# Mutating a nanobody against a GNAT-domain protein, one mutant at a time

The target is an acetyltransferase (GNAT) domain-containing protein from Eubacteriales.

Target: MCLNEEKWLSDKYEVRKLSESDIPDIFALCKENTLYYQYCPPFVTQDSIREDMNVLPPGKQMEDKHYIGFFDHNKLIAIMDLIERFPDEKTAFIGFFMTNVLIQKRGTVTVAQRIL
Starting nanobody: DVQLVESGGGLVQPGGSLRLSCAASGRTISTYSMGWFRQAPGKEREFVVAINSGGATDDAVSLEGRFTISRDNAKNTVYLQINSLRPEDTAVYYCASNPRFGGRIRVYPGWYQYWGQGTLVTVSS

The two are predicted to dock like this:
Amino acid sequence: MCLNEEKWLSDKYEVRKLSESDIPDIFALCKENTLYYQYCPPFVTQDSIREDMNVLPPGKQMEDKHYIGFFDHNKLIAIMDLIERFPDEKTAFIGFFMTNVLIQKRGTVTVAQRIL
Amino acid sequence: DVQLVESGGGLVQPGGSLRLSCAASGRTISTYSMGWFRQAPGKEREFVVAINSGGATDDAVSLEGRFTISRDNAKNTVYLQINSLRPEDTAVYYCASNPRFGGRIRVYPGWYQYWGQGTLVTVSS
Repeated sequence: MCLNEEKWLSDKYEVRKLSESDIPDIFALCKENTLYYQYCPPFVTQDSIREDMNVLPPGKQMEDKHYIGFFDHNKLIAIMDLIERFPDEKTAFIGFFMTNVLIQKRGTVTVAQRIL
Repeated sequence: DVQLVESGGGLVQPGGSLRLSCAASGRTISTYSMGWFRQAPGKEREFVVAINSGGATDDAVSLEGRFTISRDNAKNTVYLQINSLRPEDTAVYYCASNPRFGGRIRVYPGWYQYWGQGTLVTVSS
């Protein structure tokens, strides 16, 4: 996924960090993207989302991780797992990115089928 | 700490098959994500196949399903079955682990904390 798509989303939608209370909405978004999970098993669960919110690459800490959501009028339309200064000090790594399937169909945002 | 040791590499003819082993010691890997990577001369290390703690697997699409991972928790070992070998499969094959996470399968090598020393597979006629 390229950084230009992230900038376009943040210019258009409200952005905030996601928390455990958001897991049902994250699950609702992810479960609709059945094609993604055919290529990137296993299929999503609420527990796997909780796990994703807490996993880190070697050498990173939770303050380096930003599990963020993009919202349109309080509706979650995209999620991004961002890890700062990974793999090096001048880089940010996107560990997971997924958009609402309706956004994907408009052709303005690339489906995040396998990020890096 | 966990130690990973690959074995089973060698010289094989095109069209042949080979099974690599990755024996783990130091810790039980039953709950670890495990992966196979390879590195051909002059190329970057690339993802081959991985398995999570729940048994779900994912493989590189470009390898056309010729590479299969399996896990034997009783032996603390993972395997790589390579079928229909081609000269371009010539590489050093590495076993790697992604500790404490059984969920999402990661394809970027930087996510894997523990690495074996590799075993060489040479495919030539």

Structures and outcomes alike are computed, not measured: each verdict on binding comes from scoring a predicted interface.

## 1. Asp58Gln

Asp58Gln, in the binder's CDR2 (numbered sequentially along the chain, not by an antibody scheme), is predicted to stabilize the complex relative to the starting design. Asp58 rests against the target's Pro41 and forms a salt bridge with its Arg114. Gln58 gives up that salt bridge and sits against Cys40 instead. Perhaps a neutral polar side chain suits this loop better than a charged one, though the contacts alone would not have suggested it. Gln58 joins the working design.

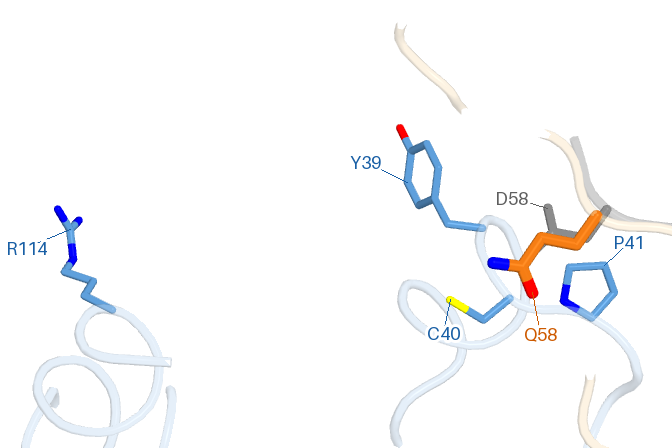
Close-up of Asp58Gln, with the old side chain in gray, the new one in orange and target residues Tyr39, Cys40, Pro41 and Arg114 in blue. Dashes in these pictures mark polar contacts in a single prediction; the discussion ignores those that don't recur across predictions.

## 2. Tyr108Arg, Gly110Arg and Tyr112Phe

This CDR3 triple mutant is predicted to destabilize the complex severely, so the working design stays as it was. There, Tyr108 lies against the target's Phe86, Pro87 and Phe93, while Gly110 and Tyr112 make only light contact around Pro58. In the mutant, the model can't place any of the three with confidence. A likely reason is that two added positive charges fit poorly against a largely hydrophobic surface, but the mutations aren't separated here.

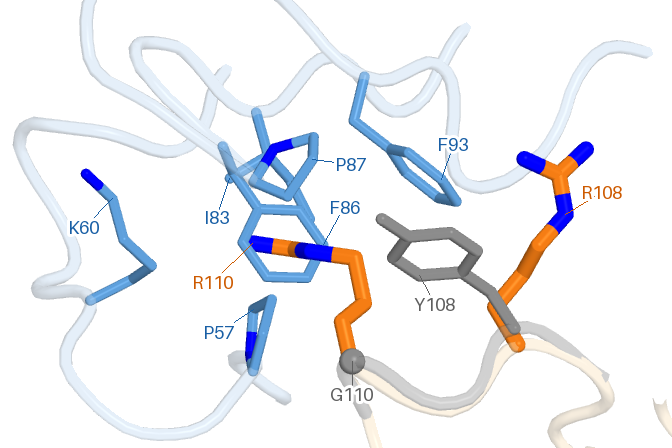
Close-up of Tyr108Arg and Gly110Arg, laid onto the earlier design's pose, near target residues Pro57, Lys60, Ile83, Phe86, Pro87 and Phe93.

## 3. Tyr108His

Tyr108His alone is predicted to leave the stability of the complex about where it was, and it isn't carried forward. His108 keeps the contacts with the target's Pro87 and Phe93 but loses the one with Phe86, which the binder's Trp111 now touches. Histidine is smaller than tyrosine but still aromatic, which may be why this surface tolerates it.

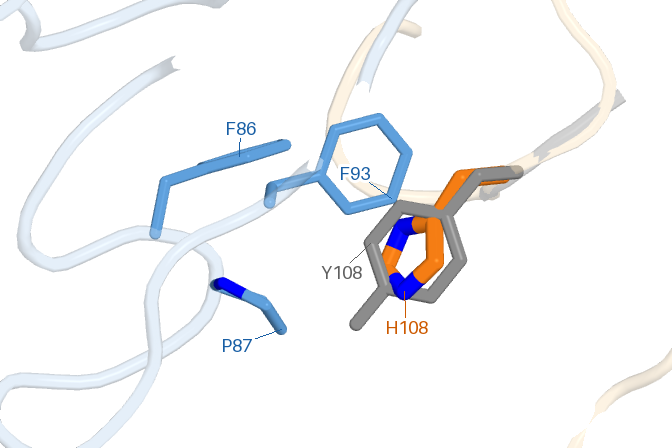
Close-up of Tyr108His beside target residues Phe86, Pro87 and Phe93.

## 4. Ile105Leu, Gly110Glu and Tyr112Phe

Together, these CDR3 mutations are predicted to destabilize the complex by a wide margin, and the working design is kept. Glu110 now presses against the target's Phe86 and Pro87, the very residues Tyr108 lets go of. Gln58 also loses Cys40. Leu105 and Phe112 make only slight contacts, as their predecessors did. A charged side chain seems a poor substitute for an aromatic one on this patch, although the triple mutant can't assign the blame.

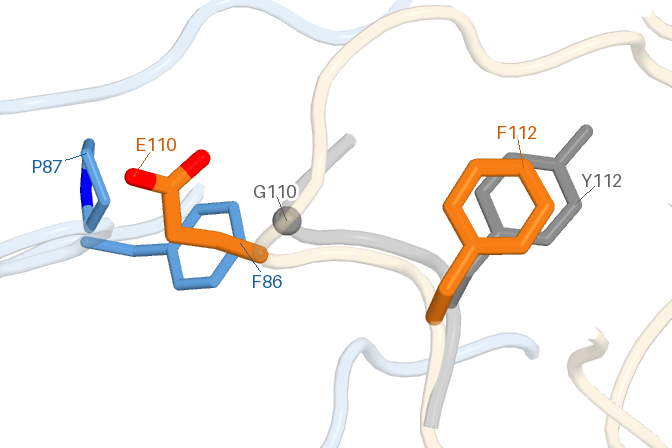
Close-up of Gly110Glu and Tyr112Phe with target residues Phe86 and Pro87.

## 5. Asn98Arg, Phe101Thr and Gln113Glu

This CDR3 triple mutant is predicted to stabilize the complex, and all three mutations enter the working design. Phe101 only grazes the target's Val55, whereas Thr101 hydrogen-bonds to Glu51. Arg98 and Glu113 stay at the margins, near Val55 and Pro58. There are losses too: Gly103's backbone hydrogen bond to Glu51, and Arg104's packing against Asp52. Threonine's polar side chain plausibly suits an acidic neighbor better than phenylalanine's, but no mutant isolates its share.

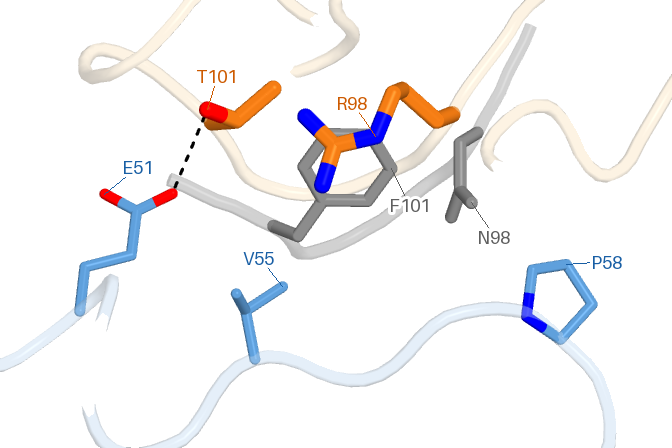
Close-up of Phe101Thr and Asn98Arg near target residues Glu51, Val55 and Pro58.

## 6. Thr57Ser, Arg104Leu and Gly110Arg

This combination of one CDR2 and two CDR3 mutations is predicted to destabilize the complex strongly; the working design doesn't change. Its Arg104 hydrogen-bonds to the target's Tyr36, forms a salt bridge with Asp52 and lies against Phe96. Thr57 and Gly110 contribute only light contacts. None of the replacements is confidently placed. Leucine can't supply the positive charge that Asp52 pairs with, which probably hurts, but Arg110 may hurt as well.

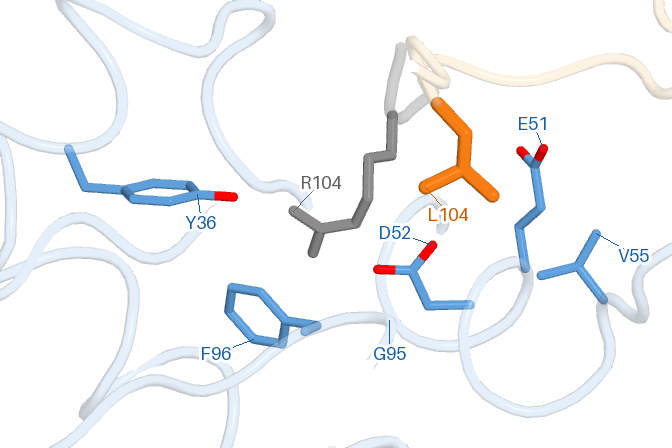
Close-up of Arg104Leu, laid onto the earlier design's pose, with target residues Tyr36, Glu51, Asp52, Val55, Gly95 and Phe96.

## 7. Ala56Ser, Arg100Phe and Trp111Tyr

With these three mutations, the complex is predicted to be heavily destabilized, and none is kept. Trp111, in CDR3, covers the target's Val55, Leu56, Pro57, Ile83 and Phe93. Ala56, in CDR2, sits against Pro41 and Pro42, and Arg100 lightly touches Glu51. The model finds no reliable position for the new side chains. Tyrosine is smaller than tryptophan and may cover less of that hydrophobic surface, but the other two changes could matter too.

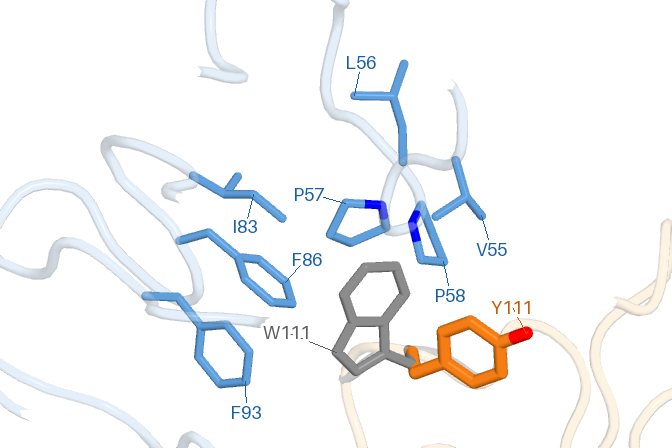
Close-up of Trp111Tyr, laid onto the earlier design's pose, with target residues Val55, Leu56, Pro57, Pro58, Ile83, Phe86 and Phe93.

## 8. Gln58Val

Gln58Val is predicted neither to stabilize nor to destabilize the complex appreciably, so Gln58 stays. In the current working design, Gln58 lightly touches the target's Tyr39, Cys40 and Pro41; Val58 settles more firmly on Pro41. Valine's hydrophobic contact with proline may offset the loss of a polar group. Both side chains are uncharged.

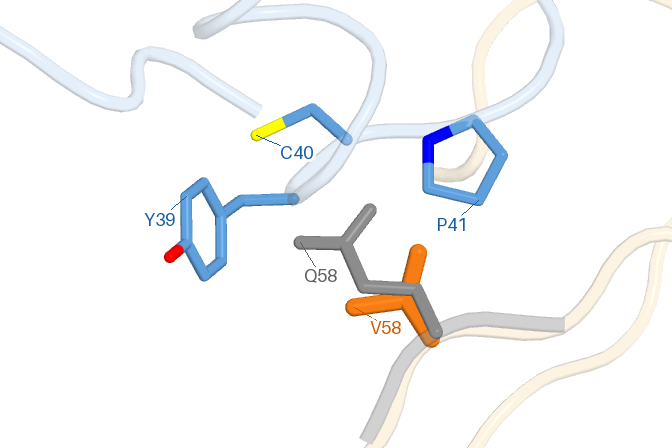
Close-up of Gln58Val beside target residues Tyr39, Cys40 and Pro41.

## 9. Thr57Ala

Thr57Ala, also in CDR2, is predicted to make no real difference to the stability of the complex, and the working design keeps Thr57. Both side chains make only a marginal contact with the target's Pro41. Elsewhere, Arg104 regains its packing against Asp52, without a visible benefit. The threonine hydroxyl appears to do little here.

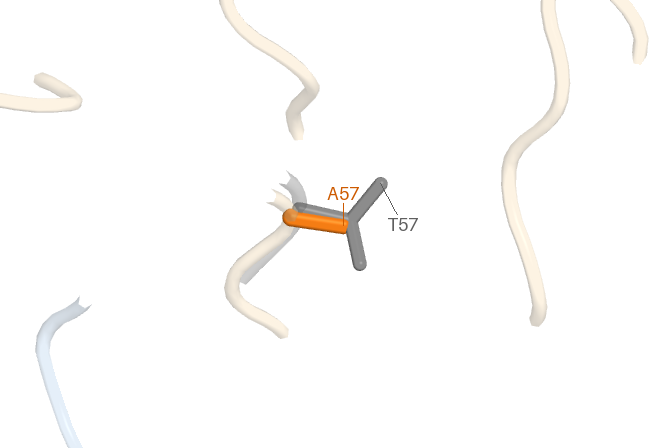
Close-up of Thr57Ala, where no target residue is close enough to be drawn.

## 10. Arg106Asn

Arg106Asn, a single CDR3 mutation, is predicted to destabilize the complex drastically, so Arg106 remains. This arginine forms a salt bridge with the target's Asp52, and its side chain hydrogen-bonds to the backbone of Gly95. Asn106 holds no steady contact, and Arg104 loses its hydrogen bond to Tyr36. New packing by Arg104, Tyr108 and Trp111 doesn't compensate. Asparagine is shorter and neutral, so the loss of charge pairing is a reasonable explanation.

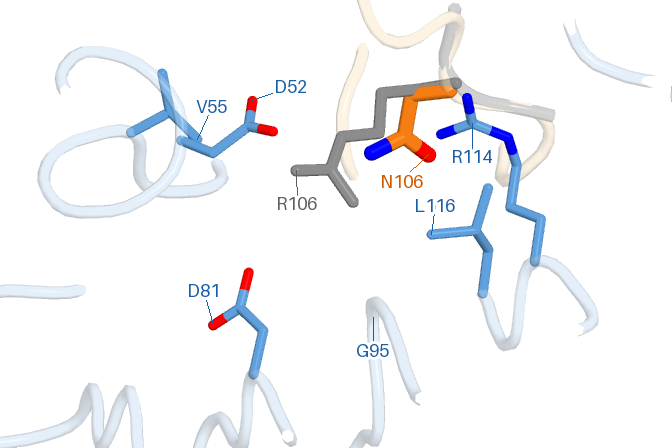
Close-up of Arg106Asn with target residues Asp52, Val55, Asp81, Gly95, Arg114 and Leu116.

## 11. Ala56Pro, Tyr108Phe and Tyr112His

This triple mutant is predicted to destabilize the complex greatly, and the working design stands. Phe108 retains all three of Tyr108's contacts, with the target's Phe86, Pro87 and Phe93. Pro56 keeps Pro42 but loses Pro41, while His112 still only brushes Pro58. Meanwhile, Arg104 loses its hydrogen bond to Tyr36, and Arg106 its bond to the Gly95 backbone. Those losses fit the outcome, but the contacts don't show which mutation causes them.

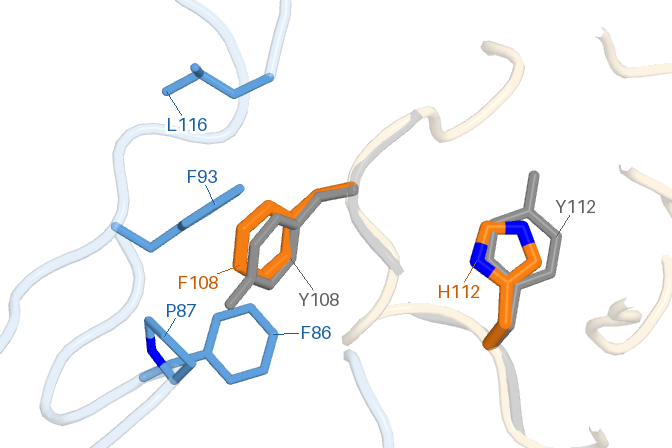
Close-up of Tyr108Phe and Tyr112His with target residues Phe86, Pro87, Phe93 and Leu116.

## 12. Thr57Ile, Arg100Gly and Arg104Asn

Combined, these mutations are predicted to destabilize the complex, clearly though not drastically, and they are dropped. Asn104 still hydrogen-bonds to the target's Asp52, but the salt bridge, the hydrogen bond to Tyr36 and the packing against Phe96 are gone. Arg106 also loses the Gly95 backbone. Ile57 and Gly100 touch the same residues as before, Pro41 and Glu51. A neutral side chain at 104 probably replaces only part of what arginine offers.

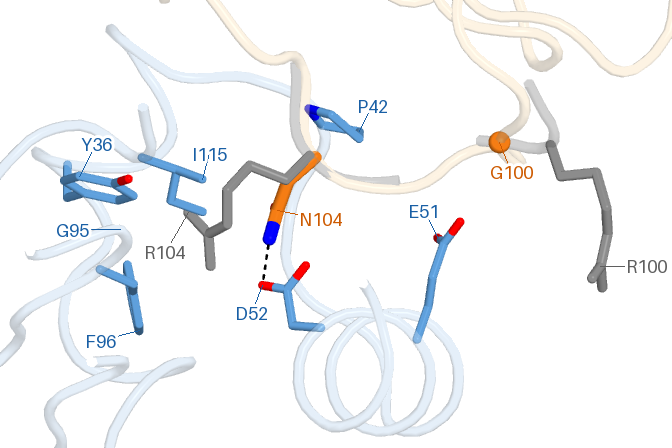
Close-up of Arg104Asn and Arg100Gly with target residues Tyr36, Pro42, Glu51, Asp52, Gly95, Phe96 and Ile115.

## 13. Arg100Leu

Arg100Leu is predicted to have almost no effect on the stability of the complex, and the working design retains Arg100. The arginine only skims the target's Glu51, while Leu100 packs more closely against it. Despite the opposite charges, the model shows no salt bridge between Arg100 and Glu51, which may be why losing the positive charge costs so little.

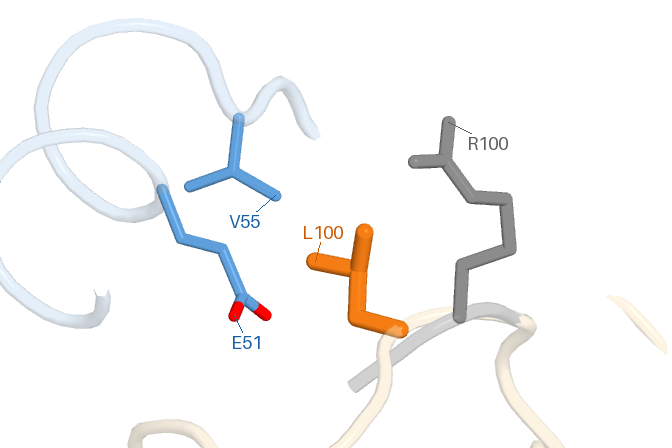
Close-up of Arg100Leu beside target residues Glu51 and Val55.

## 14. Ala56Gly, Thr57Asn and Arg104Gln

This set is predicted to destabilize the complex profoundly, leaving the working design unchanged. Gln104 stays near the target's Tyr36, Asp52, Gly95 and Phe96 but makes only faint contacts, with no salt bridge. Gly56 and Asn57 lose steady contact altogether, including Ala56's packing on Pro41 and Pro42. Glutamine is polar but uncharged, so it can't replace arginine's pairing with Asp52; the CDR2 changes may add to the damage.

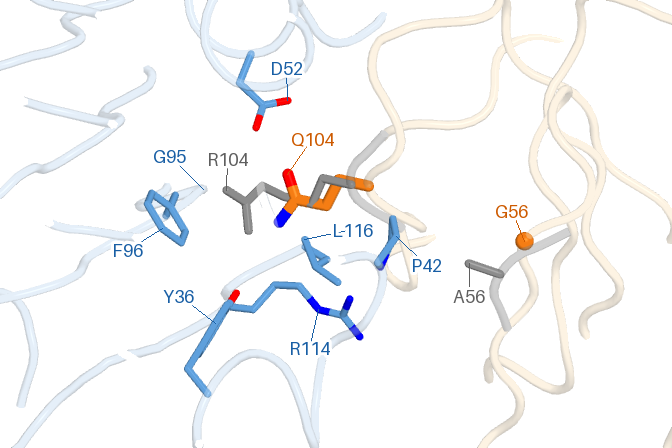
Close-up of Arg104Gln and Ala56Gly with target residues Tyr36, Pro42, Asp52, Gly95, Phe96, Arg114 and Leu116.

## 15. Gln58Tyr, Arg98Phe and Glu113Val

Together, these mutations are predicted to destabilize the complex to a clear but moderate degree, and they are set aside. The contacts hardly move: Tyr58 touches the target's Tyr39, Cys40 and Pro41 as lightly as Gln58 does, Phe98 stays near Val55, and Val113 near Pro58. Nothing here explains the result or singles out a mutation.

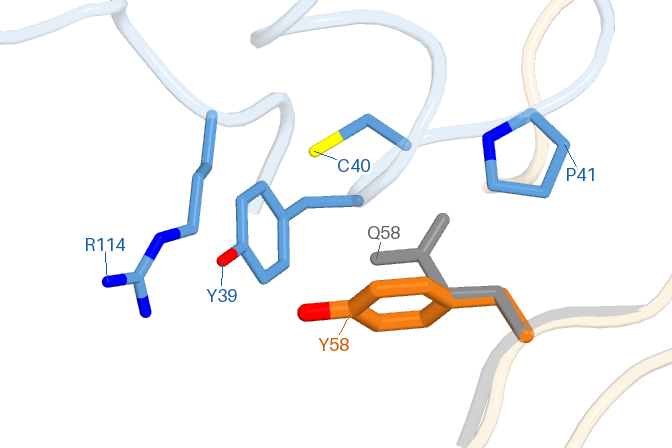
Close-up of Gln58Tyr with target residues Tyr39, Cys40, Pro41 and Arg114.

## 16. Gly102Gln

Gly102Gln, in CDR3, is predicted to stabilize the complex, and Gln102 becomes part of the working design. Both residues make just a glancing contact with the target's Pro42. Arg104 regains its packing against Asp52, but the same gain accompanies the neutral Thr57Ala and Arg100Leu. The contacts therefore leave the improvement unexplained.

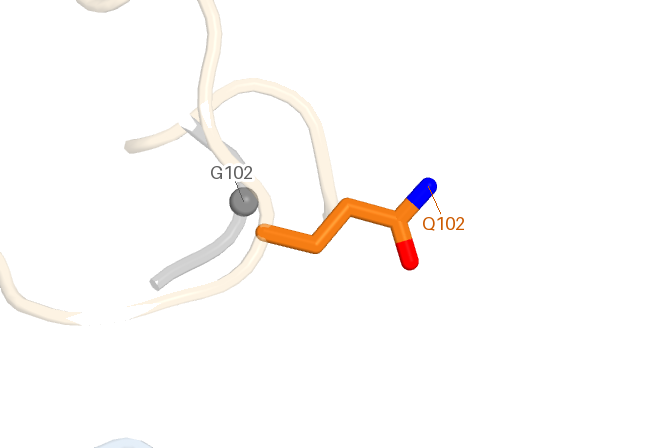
Close-up of Gly102Gln, where no target residue is close enough to be drawn.

## 17. Gly103Leu

Gly103Leu is predicted to destabilize the complex very strongly, and Gly103 is retained. The glycine lightly touches the target's Pro42, Ser48 and Glu51. Leu103 packs against Glu51, and Thr101 loses its hydrogen bond to that same residue. A bulky hydrophobic side chain next to an acidic one probably gets in the way of the polar contact.

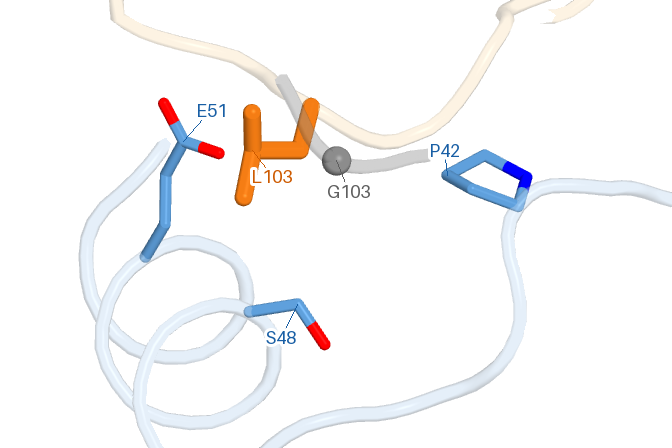
Close-up of Gly103Leu with target residues Pro42, Ser48 and Glu51.

## The overall best

The best design carries Asp58Gln, Asn98Arg, Phe101Thr, Gly102Gln and Gln113Glu, and its complex is predicted to be far more stable than the starting one.

Final nanobody: DVQLVESGGGLVQPGGSLRLSCAASGRTISTYSMGWFRQAPGKEREFVVAINSGGATQDAVSLEGRFTISRDNAKNTVYLQINSLRPEDTAVYYCASRPRTQGRIRVYPGWYEYWGQGTLVTVSS

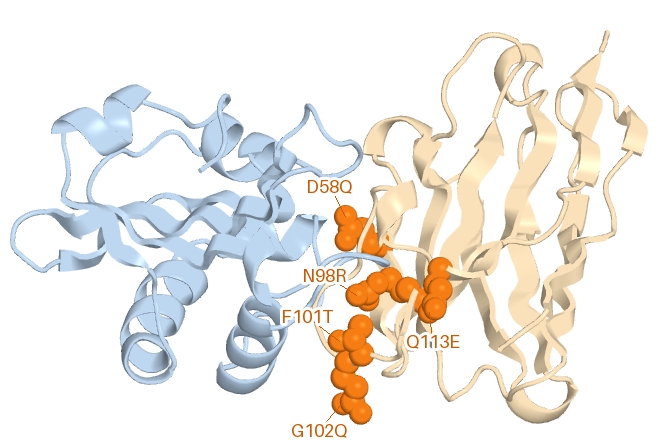
The whole final complex, with the target in pale blue, the binder in pale orange and the side chains that differ from the start as orange spheres.

## What this target wants from a binder

The predictions favor positive charge facing the target's Asp52. Arg106 has the clearest support, since replacing it alone is severely damaging. Arg104 probably matters too: leucine, asparagine and glutamine all accompany losses there, though always alongside other mutations.

The hydrophobic surface around Val55, Leu56, Pro57, Ile83, Phe86, Pro87 and Phe93 favors broad aromatic side chains. Trp111 covers much of it, but its one replacement is not tested alone. At 108, histidine is tolerated, while arginine and phenylalanine appear only in failing combinations. It looks prudent to avoid adding charge at 110, where arginine and glutamate both occur in strongly destabilized mutants, again never alone.

Near Glu51, the predictions favor a small residue at 103, where leucine alone is costly, and a polar Thr101 is a plausible partner. Position 100 is permissive to leucine.

In CDR2, an uncharged side chain at 58 seems preferable: glutamine improves on aspartate, and valine matches glutamine. Tyrosine's poorer showing comes with other changes. Ala56 is best left alone, since every combination replacing it fares badly, while Thr57 tolerates alanine. Finally, Gln102 is a reminder that a helpful mutation need not show its reason in the contacts.